# Substitutions in a helical minibinder against an HP domain

The target was an HP domain-containing protein from Euteleostomi, possibly a single domain of it: MSSKVCNQIILVEEVLARLCQSTYPLEALQGRPLPQGVDPLRLEVYLSDEDFEKALEMKREEYETLPGWKQVNLKKAKGLF

The starting design was a 76-residue minibinder: SNEQDREANRLEAMNMAEMESAHMAELAEIERKYAGDPKRMAREKAAARREHRTNRRMLREFYDRRRERYAAWRAQ

Predicted starting complex, target first:
């Protein structure tokens, strides 16, 4: 299987999430109720890169290299759930 | 919708399986690395198992929260 095809599938989902939704302040994503239309499985896609780094204490690119279960547990630990 | 719950359940199962596989690999590495030091091997395995229990609980809680949020959306 071509690594280009696998990377494109992953990247397309992330790009679509960013293109289809504006960023939200971190406080809005940690509060209740969540803004309308926000997918609670993917709260981190609604953060600016600056707020992402503040909240998750790593760059978005770094986070994207983590296994899925680590990504989930990091979001749980940092209150993005 | 029931589709959101099924997606959350599928993702939880997939992430849990990945975590279990990583945990088994970690235990195997500890066994190889400390084969000559049974006391250290036992301590390292115990620490890995404690961390694994925490990781499982956090993963469960994350998806429990997601299903609760989906239920709240359906009630709106």
């Amino acid at each position: 299987m071509s690594s280009k095809v696998c990377n494109q599938i992953i990247l397309v989902e992330e790009v679509l999430a960013r293109l289809c939704q504006s960023t939200y302040p971190l406080e809005a994503l940690q509060g209740r109720p969540l803004p309308q239309g926000v997918d609670p499985l993917r709260l981190e896609v609604y953060l600016s890169d600056e707020d992402f780094e503040k909240a998750l204490e790593m760059k978005r690119e770094e986070y994207e290299t983590l296994p899925g279960w680590k990504q989930v547990n990091l979001k749980k630990a940092k209150g993005l759930f | 919708s029931n589709e959101q719950d099924r997606e959350a359940n599928r993702l939880e199962a997939m992430n849990m399986a990945e975590m279990e596989s990583a945990h088994m690999a970690e235990l195997a590495e500890i066994e190889r690395k400390y084969a000559g030091d049974p006391k250290r091997m036992a301590r390292e395995k115990a620490a890995a198992r404690r961390e694994h229990r925490t990781n499982r609980r956090m993963l469960r809680e994350f998806y429990d929260r997601r299903r609760e949020r989906y239920a709240a959306w359906r009630a709106q």

The site spanned a helical stretch of the target, bearing W69, V72, N73 and K76, and a set of loop residues including R32, P40, L41 and F81. The binder's first helix met target W69 through N15, E18 and M19, while its second helix ran from that tryptophan across to the loops. All structures and binding effects here were computed, and experiments might show otherwise.

## 1. R69V

Binder R69, on the second helix, sat near the like charge of target R32. With valine there, the variant was predicted to outperform the starting design by a wide margin.

The pose shifted, V69 settled against target P40 and L41, and binder F62 also reached L41. The gain probably came from both relieving repulsion and covering a nonpolar patch. This variant became the working design.

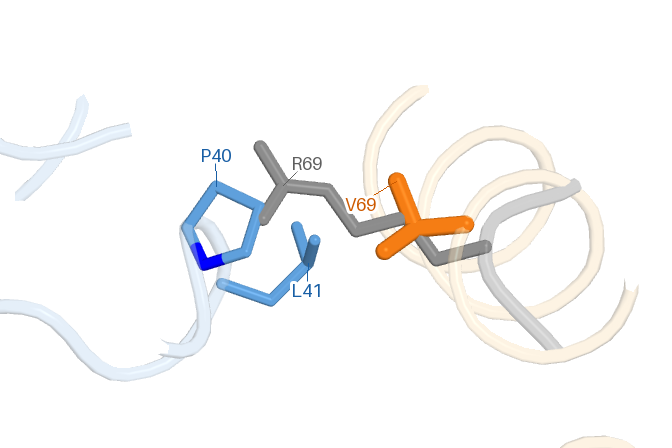
R69V near target P40 and L41, with the old binder laid onto the new pose, the old side chain gray, the new one orange and target residues blue. Each close-up shows one of several predicted models, with close polar atoms joined by dashes; the text follows the consensus of the predictions, so the two can differ.

## 2. A22D

Binder A22, on the first helix, only grazed target W69. With aspartate in its place, the binder was predicted to grip the target less well.

D22 formed a hydrogen bond to target W69, but hydrogen bonds from binder N15 to the target G68 backbone and from binder Y70 to target D39 disappeared. The new bond may not have repaid those losses and the cost of partly desolvating a carboxylate. Alanine stayed.

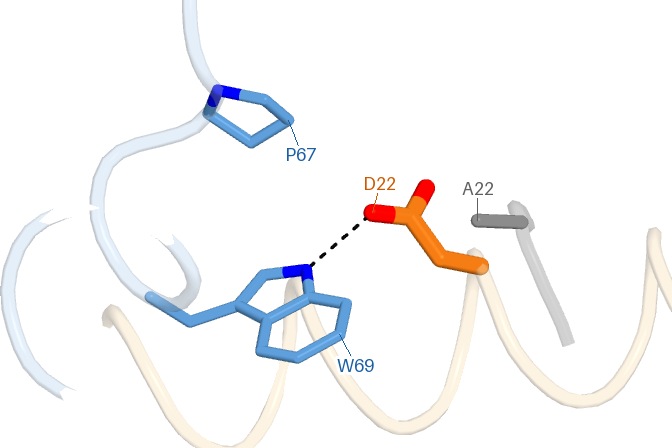
A22D beside target P67 and W69.

## 3. F62V

Binder F62, on the second helix, lay against target L41, V72 and F81. Computed affinity after the substitution to valine turned out far lower.

In a shifted pose, V62 touched target V72, K76 and F81 but missed L41. A short, branched side chain probably replaced the ring's packing poorly, and valine is also less suited to a helix. The working design was unchanged.

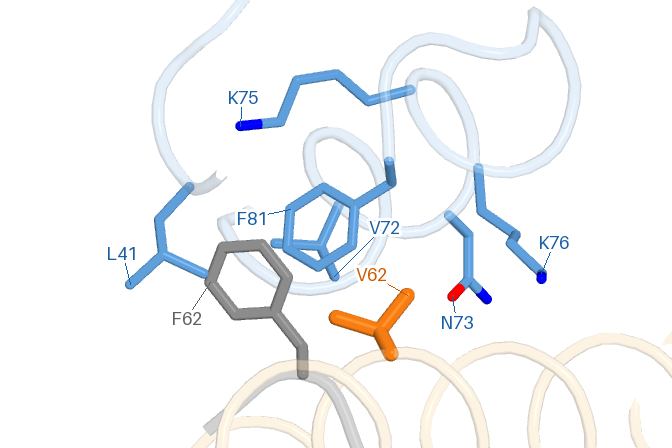
F62V among target L41, V72, N73, K75, K76 and F81.

## 4. M24R

Binder M24, on the first helix, had no lasting contact with the target. Following the change to arginine, predicted binding was essentially unaltered.

R24 found no steady partner either, which suggested that the position lay outside the interface. The substitution was not kept.

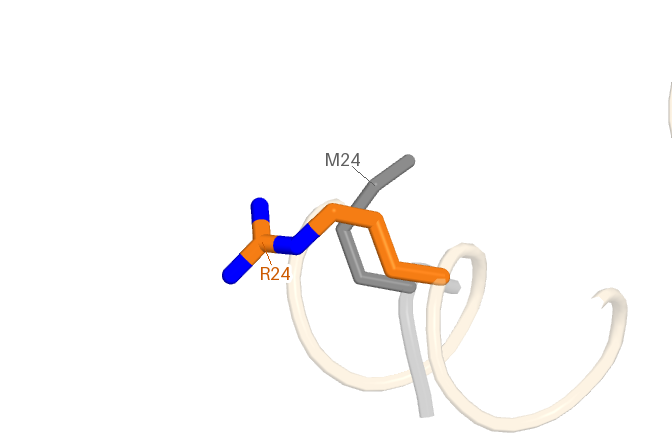
M24R, with no target residue close enough to be drawn.

## 5. R66V

Binder R66, on the second helix, only brushed target L41 in the working design. With valine there, the variant was modelled as the better binder.

V66 packed against target P40 and L41, and the pose moved again. Binder L11 gained target L41 as binder V69 left it, while binder N15 and N55 each gave up a hydrogen bond and gained packing on target W69. A compact nonpolar group seemed to suit this loop better than a long, charged one. The working design now carried R66V/R69V.

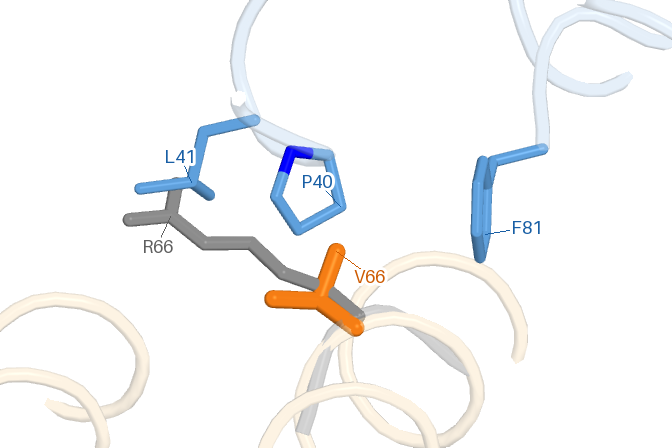
R66V near target P40, L41 and F81, with the old binder laid onto the new pose.

## 6. E18F

Binder E18, on the first helix, rested on target P67 and W69. With phenylalanine, the binder's predicted grip was about the same.

The ring made only glancing contact with target W69, so its extra hydrophobic surface apparently went unused. Elsewhere, binder V69 reached target L34, and binder E61 lost its salt bridge to target K76. Glutamate was retained.

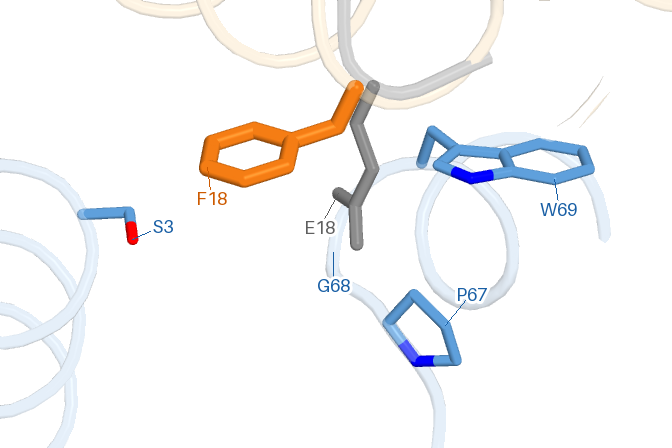
E18F with target S3, P67, G68 and W69.

## 7. Y63Q

Binder Y63, on the second helix, bridged target L41 and V72, joining the loop and helical parts of the site. Predicted affinity with glutamine came out far lower.

Q63 held no steady contact, and the pose shifted. Binder L11 left target L41, N15 lost its hydrogen bond to the target W69 backbone, and E18 lost its packing on W69. The aromatic ring probably helped seat the whole binder, which a flexible polar amide could not do. Tyrosine stayed.

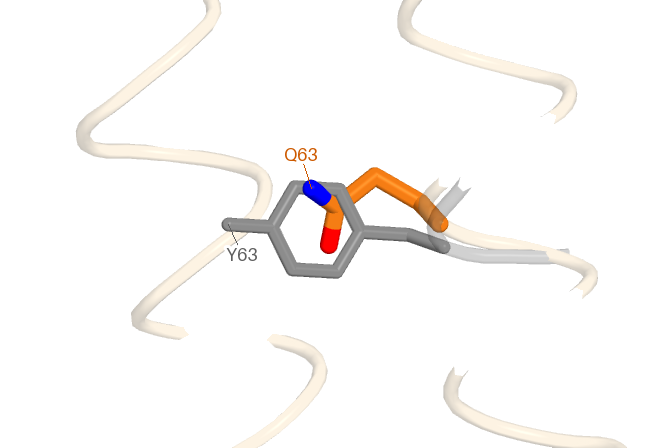
Y63Q, with the old binder laid onto the new pose and no target residue near enough to be drawn.

## 8. L11I

Binder L11, on the first helix, leaned on target L41. After the change to isoleucine, modelled binding was much as before.

I11 scarcely reached L41, binder V69 picked up target L34, and the salt bridge from binder E61 to target K76 was lost. The leucine contact was probably a minor one. The variant was set aside.

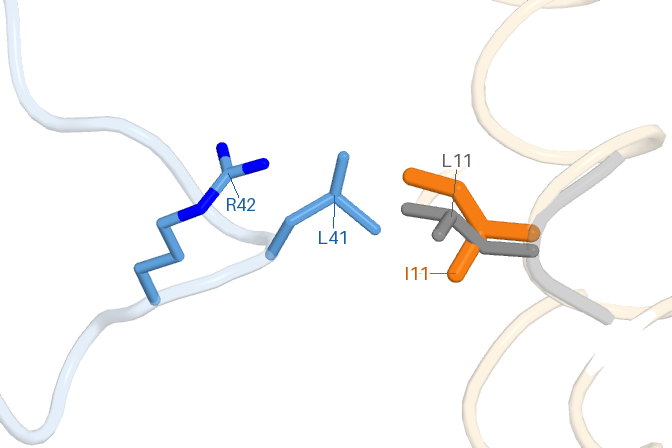
L11I beside target L41 and R42.

## 9. E68D

Binder E68 sat on the second helix without a steady target partner. The aspartate variant was predicted to match the working design.

D68 likewise made no lasting contact, so shortening the side chain while keeping its charge presumably changed little for the target. Glutamate remained.

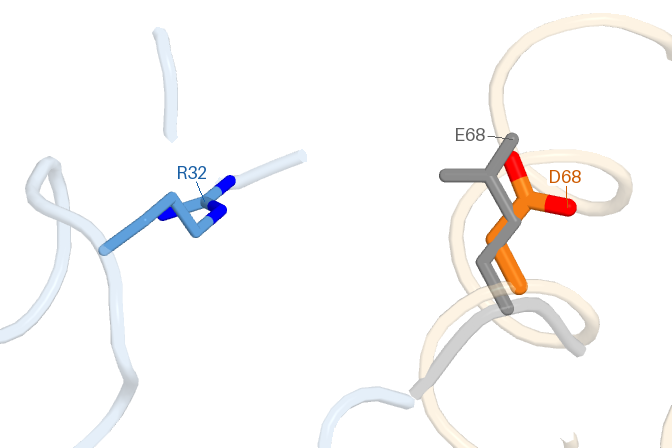
E68D with target R32.

## 10. E18D

Binder E18, lying against target P67 and W69, was shortened to aspartate. The binder was expected to hold the target about equally well.

D18 only skimmed W69. Together with E18F, this suggested that close packing from position 18 contributed little. The substitution was not carried forward.

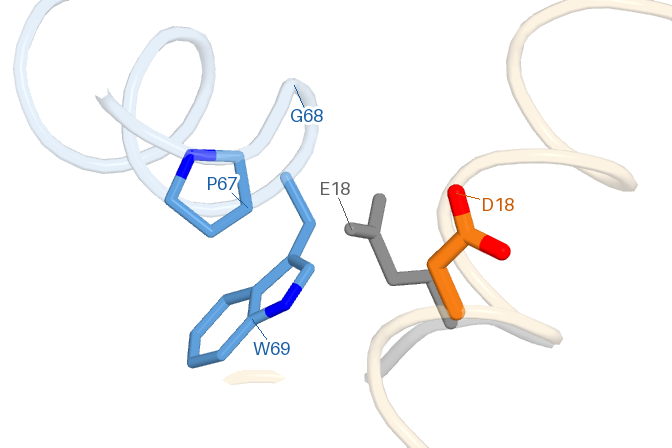
E18D near target P67, G68 and W69.

## 11. M19V

Binder M19, on the first helix, packed against target W69. Computed affinity with valine turned out essentially unchanged.

V19 still touched the tryptophan, so a smaller nonpolar side chain appeared sufficient. The working design kept methionine.

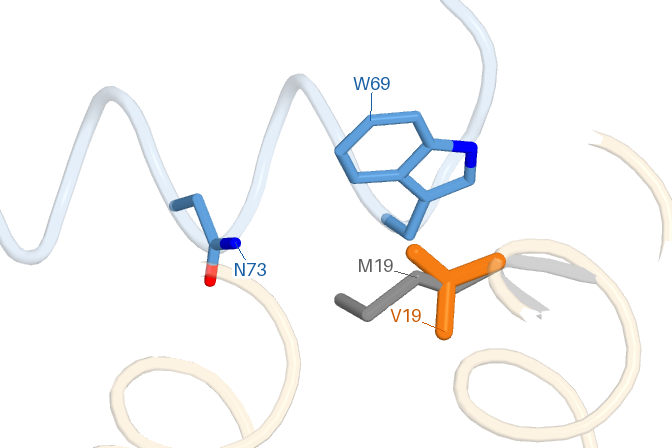
M19V beside target W69 and N73.

## 12. L11Y

Binder L11, in contact with target L41, was replaced by tyrosine. Predicted binding was left about where it had been.

Y11 preserved the L41 contact and added a hydrogen bond to target R42. At the edge of an interface such a bond competes with water, which may explain the lack of benefit. Leucine stayed.

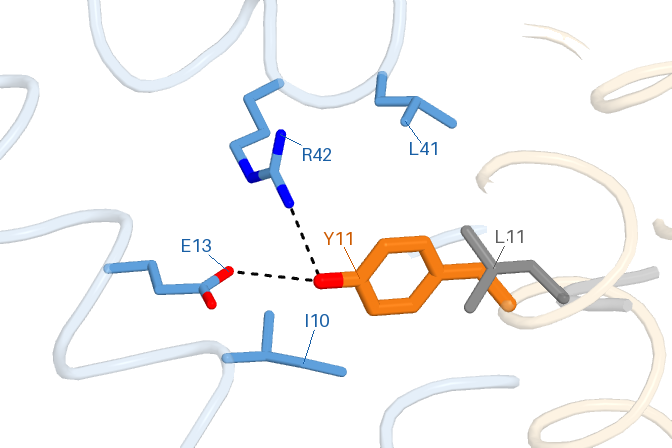
L11Y with target I10, E13, L41 and R42.

## 13. M58D

Binder M58, on the second helix, lay across target N73, K76 and A77. With aspartate, the variant was modelled as roughly the equal of the working design.

D58 retained packing only on K76 but formed a salt bridge with it, while binder V69 lost target F81. The charge pair plausibly offset the lost packing. The substitution was not adopted.

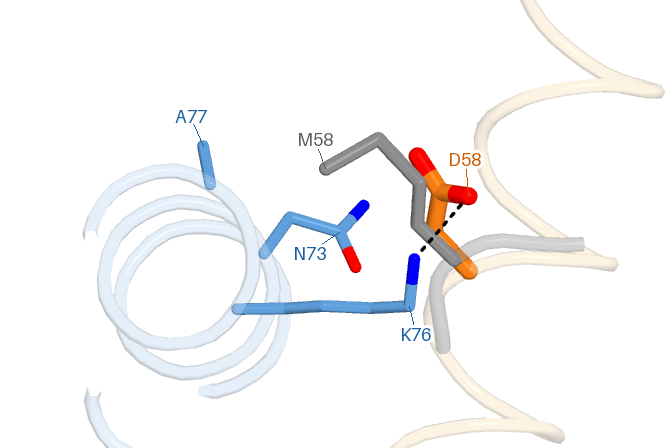
M58D against target N73, K76 and A77.

## 14. L11M

Binder L11, whose partner was target L41, became methionine. The predicted grip on the target remained about the same.

M11 also packed on L41. The salt bridge between binder E61 and target K76 dropped out, as it had with E18F and L11I, suggesting that it was dispensable. The working design kept leucine.

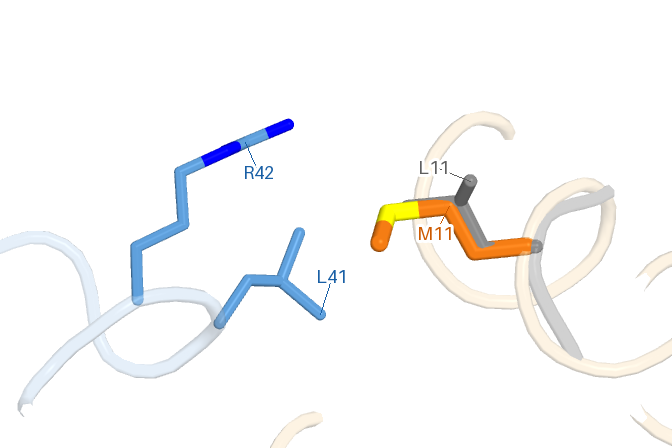
L11M next to target L41 and R42.

## 15. F62M

In the working design, binder F62 now touched target V72, K75 and F81. Modelled affinity with methionine proved far lower.

M62 contacted target V72, K76 and F81, and binder M58 lost its packing on K76. These modest changes did not explain the size of the drop, though a flexible chain may have filled the space less well than a flat ring. The variant was discarded.

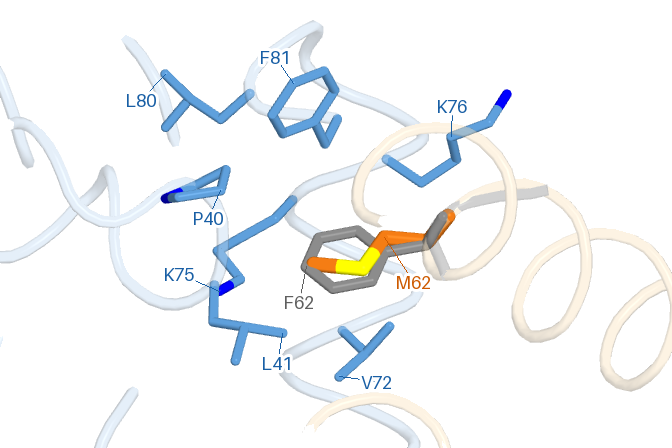
F62M among target residues including V72, K75, K76 and F81.

## 16. F62G

Binder F62, still against target V72, K75 and F81, was changed to glycine. Following this substitution, predicted binding was enhanced.

G62 itself hardly touched target K76 and F81, but its neighbours gained contacts. Binder Y63 packed on F81, binder R65 hydrogen-bonded to the F81 backbone, and binder V69 exchanged F81 for target L34. One reading is that phenylalanine filled the space adequately and glycine cleared it for neighbouring residues, whereas valine and methionine did neither. The working design became F62G/R66V/R69V.

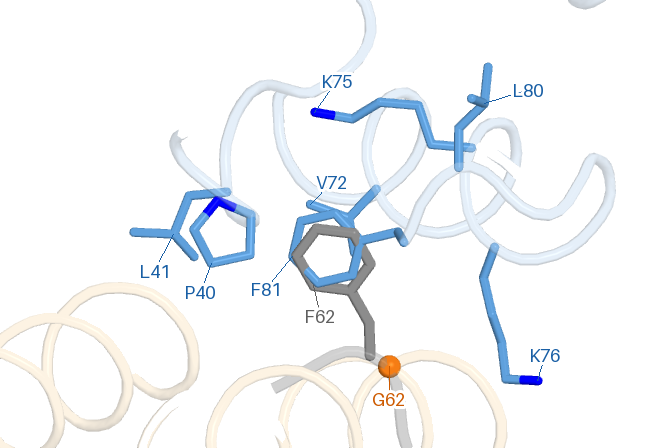
F62G among target residues including V72, K75, K76 and F81.

## 17. M19E

Binder M19, resting on target W69, was changed to glutamate. The working design was predicted to remain by far the better binder.

The variant could not be placed reliably on the target, so its contacts were unknown. Since valine had been tolerated, the likely problem was a charge where the tryptophan needed nonpolar cover. Methionine stayed.

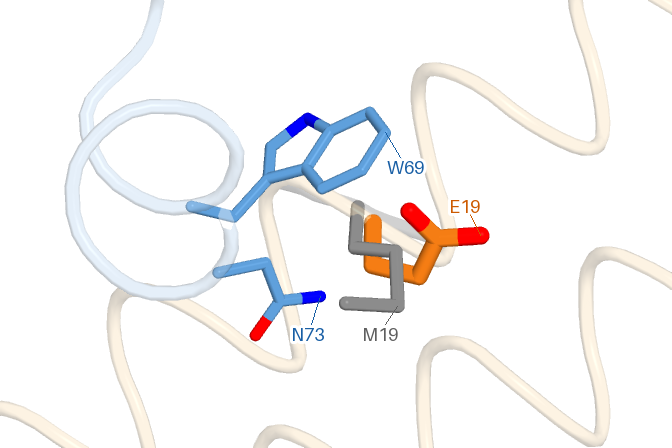
M19E near target W69 and N73, with the variant laid onto the earlier design's pose.

## 18. N15M

Binder N15, on the first helix, touched target G68 and W69 and hydrogen-bonded to the W69 backbone. With methionine, the binder was predicted to grip about as well.

M15 kept the packing, binder E18 took up a hydrogen bond to the W69 backbone, and binder Y63 lost target L41. The new bond may have compensated for the one asparagine had supplied. The substitution was not kept.

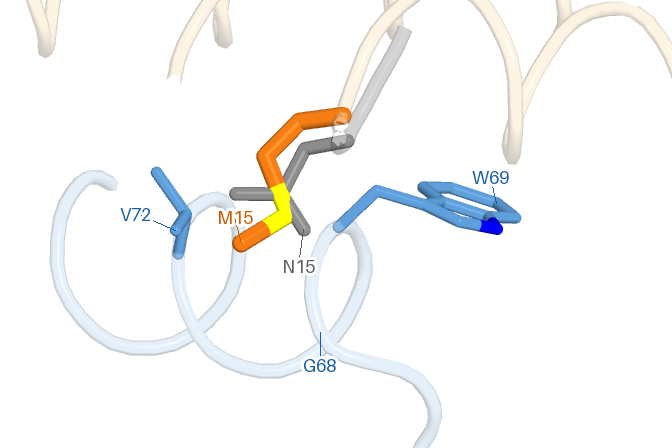
N15M beside target G68, W69 and V72.

## What this target wants from a binder

The best design carried F62G/R66V/R69V, had a confidently modelled interface and was predicted to bind far better than the start.

Its sequence was: SNEQDREANRLEAMNMAEMESAHMAELAEIERKYAGDPKRMAREKAAARREHRTNRRMLREGYDRVREVYAAWRAQ

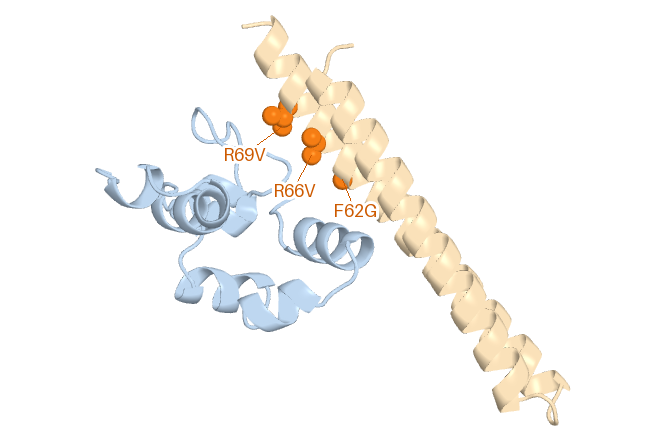
The final complex, with the target pale blue, the binder pale orange and the side chains that differ from the start shown as orange spheres.

The predictions favored nonpolar cover for the target loop around P40 and L41, with valine preferred to arginine at binder positions 66 and 69, the latter near target R32. They also favored the aromatic Y63 on the binder, which in the final complex spanned target L41, V72 and F81. At binder position 62, glycine ranked above phenylalanine, apparently by giving its neighbours access to target F81. Against target W69, a nonpolar residue was preferred at binder position 19, where methionine and valine served about equally.

Binder positions 11, 15, 18 and 58 tolerated the substitutions tried, as did 24 and 68 outside the interface, and a new hydrogen bond or salt bridge did not guarantee a predicted gain. The predictions argued against acidic side chains at binder positions 19 and 22 beside the target's tryptophan, valine or methionine at 62, and glutamine in place of the ring at 63.